Q: What is the landmark of this site?

A: A tyrosine on a target loop. Its broad aromatic ring, with a hydroxyl at the tip, offers a binder both a surface to lie against and a polar group to bond with. The target is the acylphosphatase-like domain-containing protein from Methanospirillum, and the binder is a nanobody. Everything said here about structure or binding is computed, not measured.

Target sequence: MVKSWQRFTQKNFEFLKINTTVDPHTLSRYSIQVSGMVQRVGYPHIVQNIARKYNITGCIENLEGYDVHIIAEGSLSDLDEFIKAIRIVEYPIHVEEISIVKEEYSGEFSYFKVIRGSPEEELAERFDTAIAIFSRMEKKQDIALEKHDKSITLQEETLALQCQVRTESFVNYIV

Starting nanobody sequence: EVQLVESGGGLVQAGGSLRLSCVASGIIDSNYRMAWYRQPPGNERDWVATIQGRSTGYADSVKGRFTVSRDNAKNTLYLQMNSLEPEDTATYYCWDIGNQIWGQGTLVTVSS

This is the structural model for those sequences.
């Protein structure tokens, strides 16, 4: 019976949470796949910090392609808070989907570890993360400048309309 | 600062029983997760049992023989070990996952 578990989407996770909320301290293990903009944007370090906050043990590793894989162990209540916290949508990080597979608690992990690639891969990831953060700062600046340009354009249009109304009023008055 | 001190280890014959204790210094939330691990001679540290609240988990090798429990009034974690086998010989460590702190260990030797 325990072996016939299903891969969970966010919706399936909430359904199973409702069915298992009898004891929030129930020990469990989740195998989690996270998709979206989650590689080379500093996501693994942030997840490690979140795991420490919620007393989650396990690991995080980049997958081939663009996804990450997380093994997380702890109580159901701590796992629930962990899942909510790792759904990050602040540029450059954008979590699109979280898939969860429930497994039996194993005790394999005494802390939460980031599994790292070669020194060359780690340096490239740090460099890409810095570029992504810089691009975020540039994007915020561009949006601010665009809003300022739109404000100037609206002010100019308002002044033109005010001049048009004033000219039309003057013509009507002479008449 | 939290510190963990294990006690209750010793030499016991196969089939015997021992009760290990782990006393935590300071006040600890009664819902914190704690665990027992053991390190057999010349081997890596293996998980034995975990408790959080009333929930417990056990390694397959010890299920039915070992029971983890705690006394919140005494800030003490226990491991009751029954039907001991020579392969249970190890240094047993208490682990507080919340503070990520280990005790110094207590040696259990099971003679054949």

Q: How does the starting nanobody sit on the target in the model?

A: Residues are numbered sequentially along each chain. The landmark is the target's Y105, and the binder's T50 (CDR2) packs against it and hydrogen-bonds to it. Binder W47, from the framework, covers Y105, S106 and G107. The side chain of binder R33 (CDR1) reaches the backbone of target N55 and E73. Binder W95 (CDR3) and W102 (framework) lie on target S110, while binder N31, Q52 and S55 gather around target H25. The design to beat at any moment is called the incumbent, and each step below is a mutation, or several together, made on it.

Q: The first step is T50I, in the middle of CDR2 on the starting design. What does swapping threonine for isoleucine do?

A: Predicted affinity decreases sharply, and the incumbent stays. T50 packs on target L27 and Y105 and hydrogen-bonds to Y105. With I50 the model finds no clear placement for the binder. A likely reason is that isoleucine, though similar in size, cannot form that hydrogen bond.

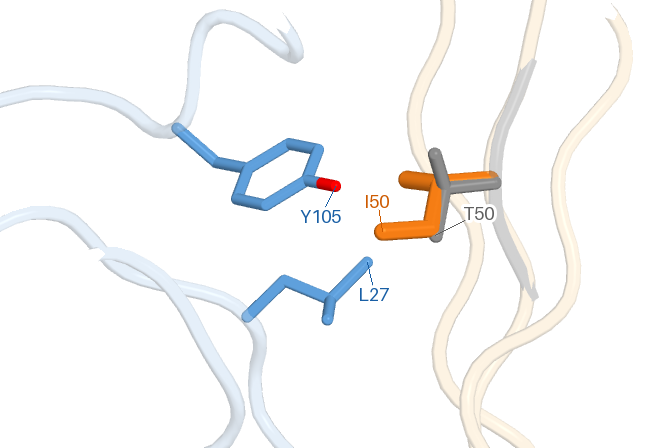
T50I laid onto the earlier design's pose, with the old side chain in gray, the new one in orange and target residues L27 and Y105 in blue. Throughout, dashed lines are the polar contacts of just the one model drawn; the text follows the consensus of the predictions, so the two can differ.

Q: What if one step combines N31Q in CDR1 with W95L, G98Y and Q100I in CDR3?

A: The combination is predicted to bind far more weakly, so it is dropped. In the incumbent, N31 packs on target H25, and W95 packs on target S110 and hydrogen-bonds to its backbone. G98 and Q100 make only slight contact. None of the four replacements has a reliable modelled position. Leucine lacks the aromatic ring and hydrogen-bonding group of tryptophan, which may matter, but the four mutations cannot be separated.

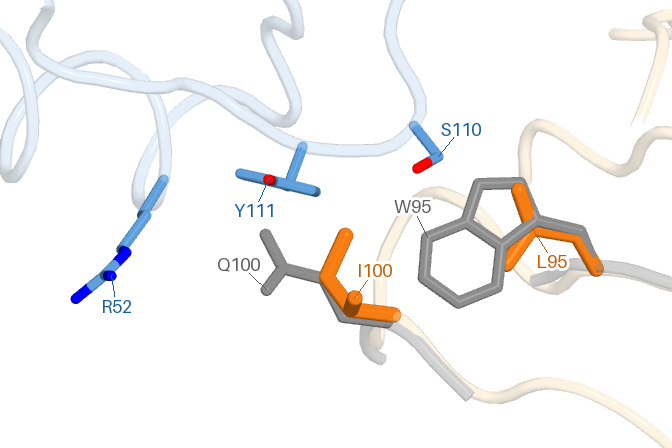
Q100I and W95L laid onto the earlier design's pose, near target residues R52, S110 and Y111.

Q: Another four-part step on the same incumbent is N31Y+T50E+T56L+Q100E, spread over all three CDRs. How does it fare?

A: It is expected to hurt binding badly, and the starting design remains the incumbent. T50 again loses its modelled packing on target L27 and Y105 and its hydrogen bond to Y105, and N31 its packing on H25. T56 and Q100 had little contact to lose. Glutamate would bring a negative charge beside the apolar L27, a plausible problem, though this step cannot show which mutation does the damage.

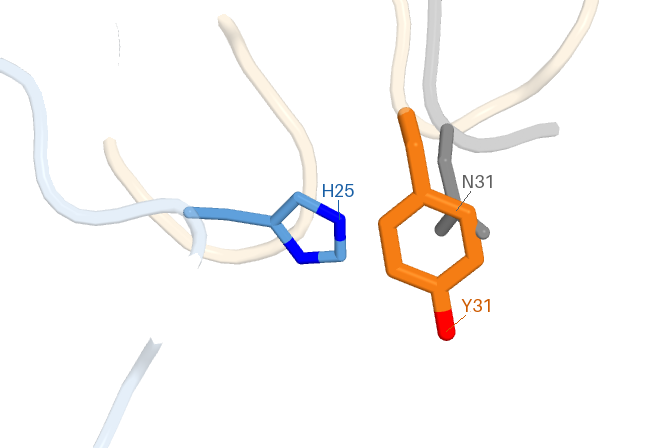
N31Y laid onto the earlier design's pose, near target residue H25.

Q: I97L, in CDR3, only moves a branch point within a side chain of the same size. Does so small a mutation register?

A: Yes: it is predicted to bind more tightly, and L97 joins the incumbent. I97 merely grazes target N55 and T57, whereas L97 packs against both. Binder N31 gives up its packing on target H25 in the same model, yet the overall prediction still improves. The likely inference is that leucine's shape fills this spot better.

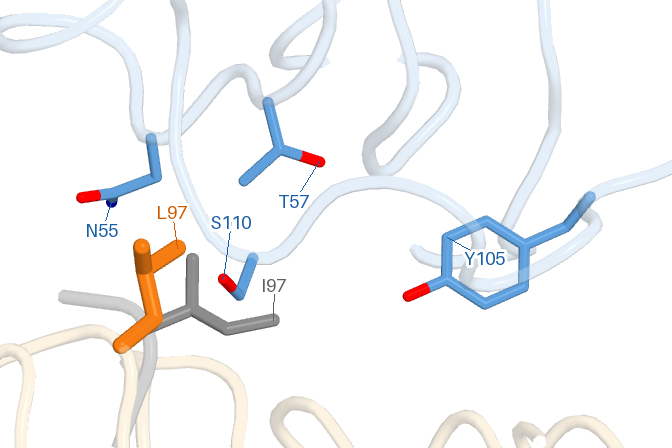
I97L near target residues N55, T57, Y105 and S110.

Q: With L97 in place, what happens if the same CDR3 position becomes serine, L97S?

A: Predicted affinity drops steeply, so L97 stays. The leucine's packing on target N55 and T57 is gone, and the binder has no dependable modelled position. Serine is small and polar, and probably offers too little apolar surface to replace it.

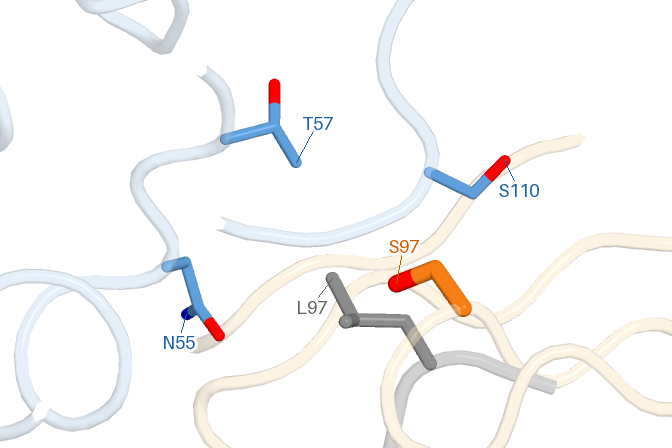
L97S near target residues N55, T57 and S110.

Q: S55G strips a CDR2 residue of its side chain. What is the effect on the incumbent?

A: This step is expected to help, and G55 is carried forward. S55 packs on target H25 and hydrogen-bonds to its backbone, and G55 keeps only light contact with H25 and L27. In exchange, the neighbouring binder residue R54 now packs on H25. Perhaps the smaller glycine leaves room for R54 to do so.

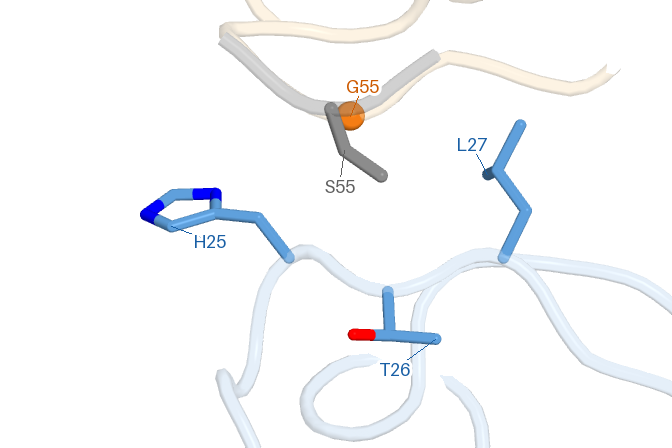
S55G near target residues H25, T26 and L27.

Q: Now R33H in CDR1 is joined by T50N, G55A and T56H in CDR2. What does this broad step do to the incumbent?

A: Predicted affinity falls by a wide margin, and all four mutations are discarded. In the incumbent, R33 hydrogen-bonds to the backbone of target N55 and E73 and to T57, and packs on Y105. T50 holds L27 and Y105, while G55 and T56 touch the target only lightly. The variant has no clear modelled pose. Losing two well-connected side chains at once may be the cause, but no single mutation can be blamed.

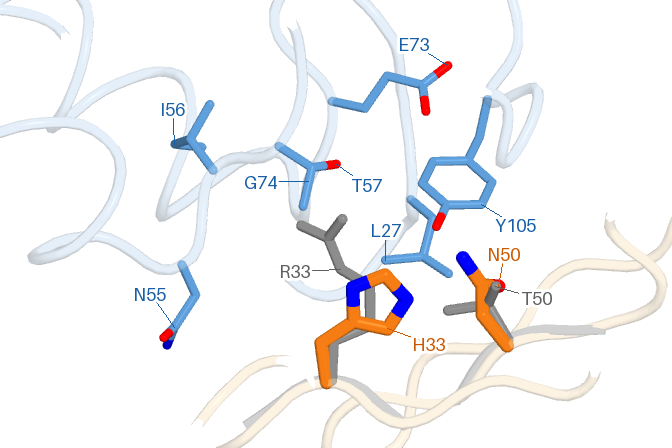
R33H and T50N laid onto the earlier design's pose, near target residues L27, N55, I56, T57, E73, G74 and Y105.

Q: R33K tests the CDR1 arginine alone and keeps its positive charge. Is charge enough?

A: Apparently not: the variant is predicted to bind much more weakly, and R33 is retained. The arginine's hydrogen bonds to target N55, E73 and T57 and its packing on Y105 have no settled counterpart with lysine. Lysine can form fewer hydrogen bonds at once, which may explain the loss.

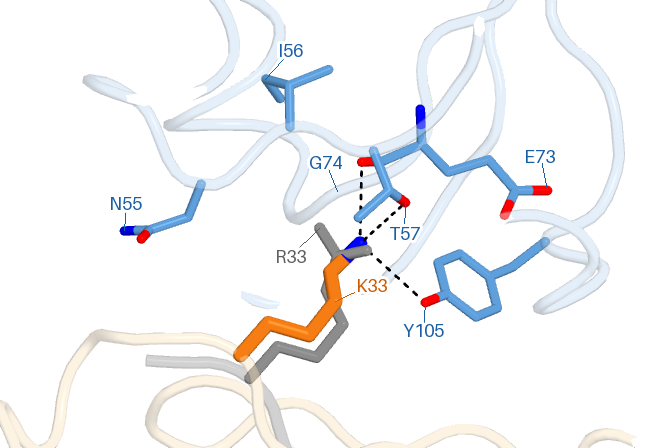
R33K near target residues N55, I56, T57, E73, G74 and Y105.

Q: G53Q puts a long polar side chain on a CDR2 glycine. What does the incumbent gain or lose?

A: It loses heavily in predicted affinity, and G53 remains. The glycine has no steady contact with the target, so no lost contact explains the result. The modelled pose simply becomes unreliable. The bulk of glutamine may be hard to accommodate here, but that is a tentative reading.

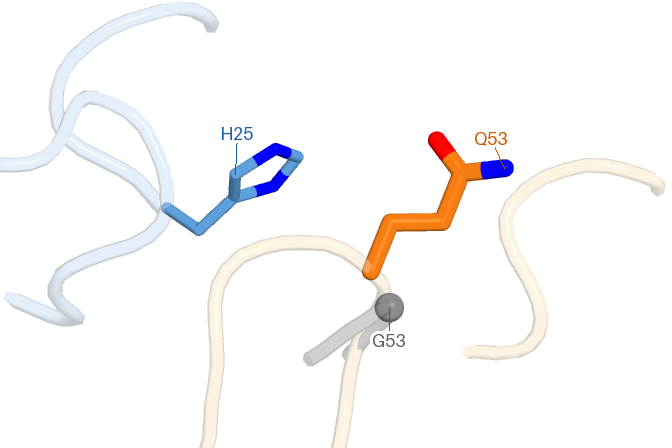
G53Q laid onto the earlier design's pose, near target residue H25.

Q: Back in CDR1, R33N swaps the arginine for a shorter, uncharged polar residue. Can asparagine stand in?

A: The prediction says no, by a large margin, and the incumbent is unchanged. Asparagine can hydrogen-bond, but the model shows no trustworthy replacement for the arginine's bonds to target N55, E73 and T57 or its packing on Y105. Its side chain is probably too short to cover the same ground.

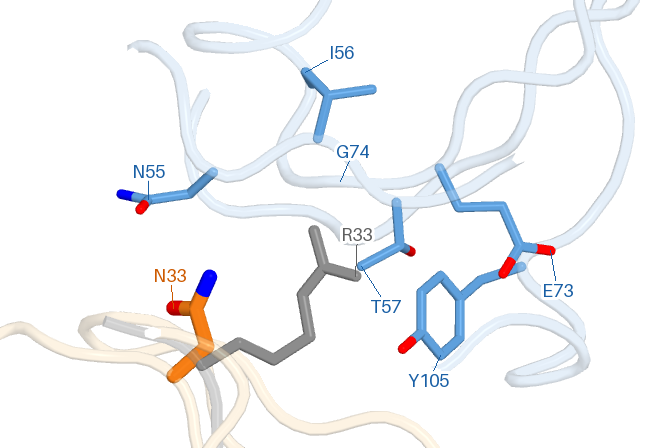
R33N laid onto the earlier design's pose, near target residues N55, I56, T57, E73, G74 and Y105.

Q: What follows from Y32T+R33P in CDR1, T56D in CDR2 and L97V in CDR3, all in one step?

A: Predicted affinity decreases greatly, and none of the four is kept. Here the model does give a clear pose, so the changes can be followed. T32 only brushes target N55, where Y32 packs on it. P33 packs on N55 but makes none of the arginine's hydrogen bonds. V97 keeps T57 and loses N55, and D56 touches L27 as lightly as T56 does. Binder Y37 gains packing on S110, which does not make up the difference. Proline's inability to replace arginine's polar contacts is a reasonable suspect, though the step does not isolate it.

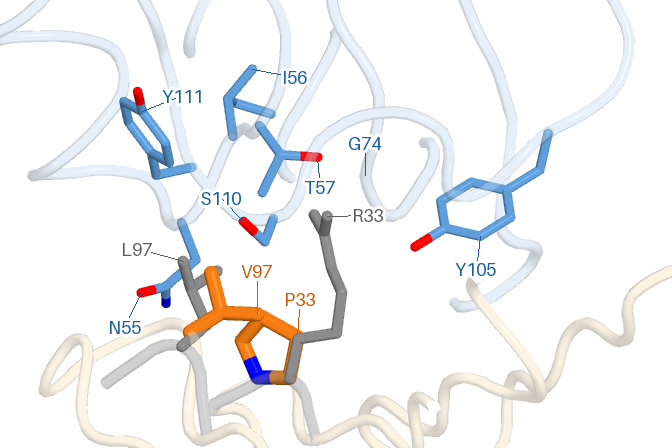
R33P and L97V near target residues N55, I56, T57, G74, Y105, S110 and Y111.

Q: G57D gives a glycine near the end of CDR2 a negative charge. How does the incumbent respond?

A: It is expected to hurt, and severely, so G57 stays. The glycine only skims target L27, and with aspartate the modelled placement is no longer clear. A charged group next to apolar L27 is likely to be unfavourable.

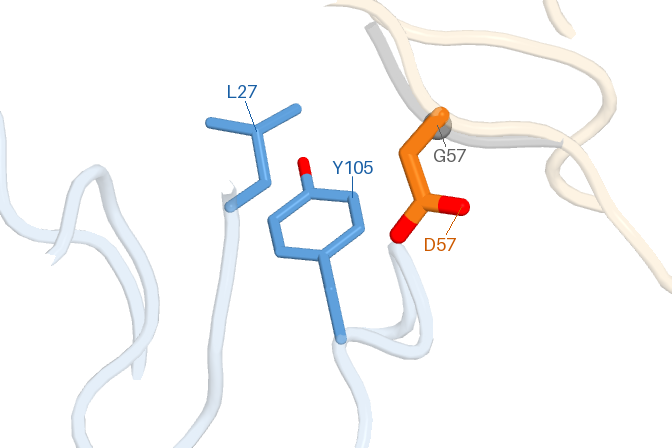
G57D laid onto the earlier design's pose, near target residues L27 and Y105.

Q: R54S shortens a CDR2 arginine and removes its charge. Does the incumbent depend on it?

A: Barely, if at all: predicted affinity is essentially unchanged, and the incumbent keeps R54. The arginine forms a salt bridge with target D23 and packs on H25. Serine gives up both but hydrogen-bonds to D23. That remaining polar link may be enough to offset the loss.

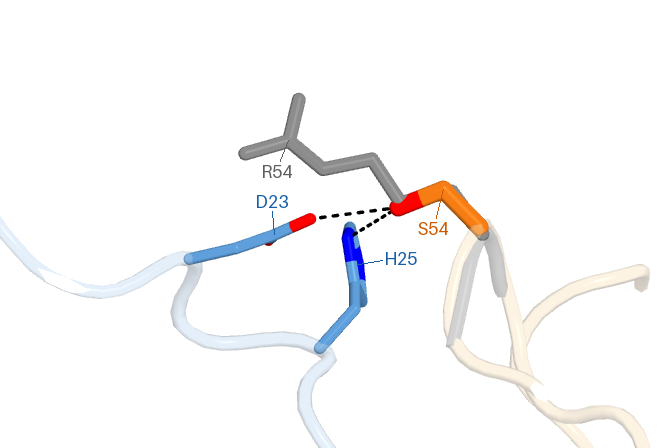
R54S, with the old binder laid onto the new pose, near target residues D23 and H25.

Q: L97I returns the CDR3 position to its original isoleucine, now with G55 in the background. Does it matter?

A: Very much: the variant is predicted to bind far more weakly, and L97 is kept. The leucine packs on target N55 and T57, while I97 makes only a faint contact with S110. The two side chains are equally apolar, so shape is the likelier explanation. The loss looks larger than the earlier gain from I97L, and the contacts do not say why.

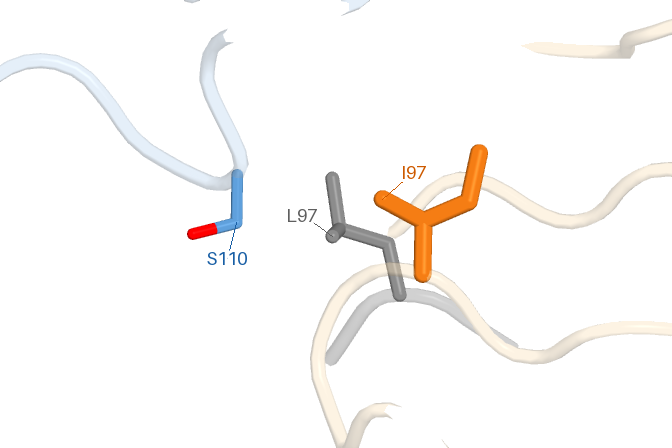
L97I, with the old binder laid onto the new pose, near target residue S110.

Q: One step combines N31R in CDR1 with G53D, R54K and G57A in CDR2. What is the result?

A: The set is predicted to bind more tightly, and all four mutations enter the incumbent. D53 packs on target H25, where G53 had no steady contact. K54 keeps the packing on H25 but not the arginine's salt bridge with D23. A57 packs on L27 and Y105, where G57 only skimmed L27. R31 touches N55 as lightly as N31 did. Alanine's small apolar side chain suits an apolar neighbour such as L27, but the gain belongs to the group and cannot be assigned to one member.

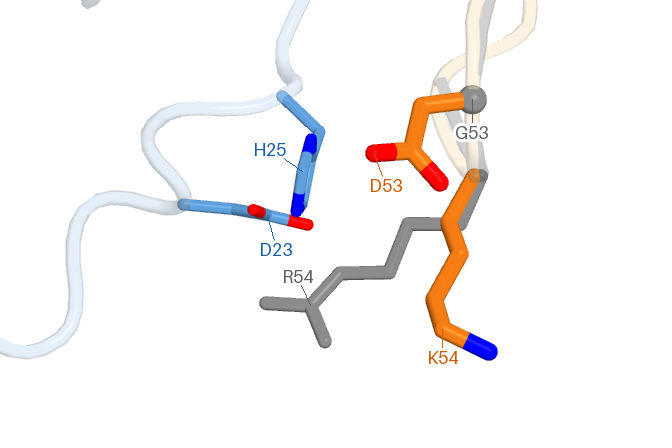
R54K and G53D near target residues D23 and H25.

Q: T56M offers a longer, apolar side chain in CDR2 beside the new A57. Does it add anything?

A: Predicted affinity holds level, so the incumbent keeps T56. Both threonine and methionine make only slight contact with target L27. The extra apolar length apparently finds little more to cover.

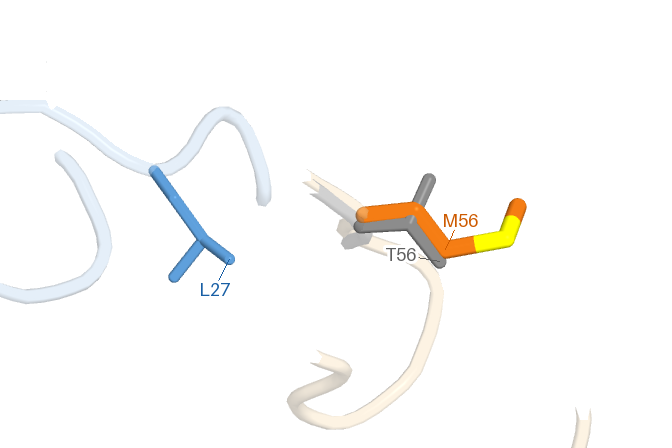
T56M near target residue L27.

Q: Which design comes out on top?

A: The incumbent carrying I97L, S55G and N31R+G53D+R54K+G57A together. It is predicted to bind far more tightly than the starting design, with a confident modelled interface.

Final nanobody sequence: EVQLVESGGGLVQAGGSLRLSCVASGIIDSRYRMAWYRQPPGNERDWVATIQDKGTAYADSVKGRFTVSRDNAKNTLYLQMNSLEPEDTATYYCWDLGNQIWGQGTLVTVSS

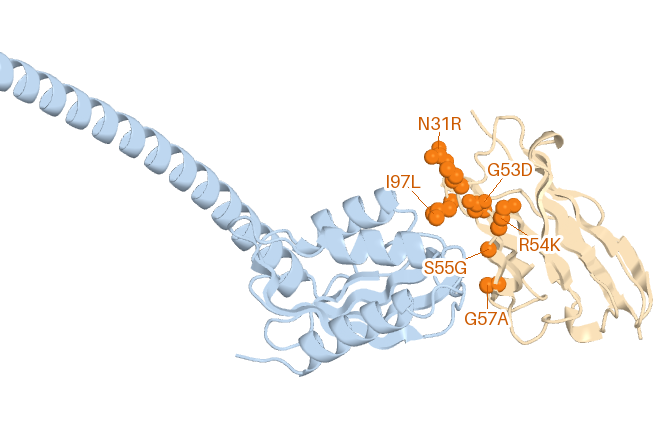
The whole final complex, with the target in pale blue, the binder in pale orange and the side chains that differ from the start as orange spheres.

Q: What does this target want from a binder?

A: The predictions favor a few demanding positions surrounded by more forgiving ones. At binder position 33, keep arginine: lysine and asparagine each fail alone, and histidine and proline fail in combinations. It serves the backbone of target N55 and E73, along with T57 and Y105. At position 97, use leucine to pack on N55 and T57. Isoleucine is worse, serine fails, and valine appears only in a failed combination.

At position 50, threonine suits L27 and Y105. Isoleucine fails alone, while the failures with glutamate and asparagine come with other mutations. Position 57 should avoid aspartate beside L27, and alanine is acceptable within a successful set. Tryptophan at 95 packs on S110 and is worth keeping, though its replacement was never tested alone.

Around H25, glycine is favored over serine at 55. Position 53 rejects glutamine but accepts aspartate as part of a set. Position 54 tolerates serine alone and lysine in that same set, so the salt bridge to D23 seems dispensable. Position 56 gains nothing from methionine. Framework residues Y37, W47 and W102 also contact the 105 to 110 loop in the model, but they were never varied, so their importance remains an inference.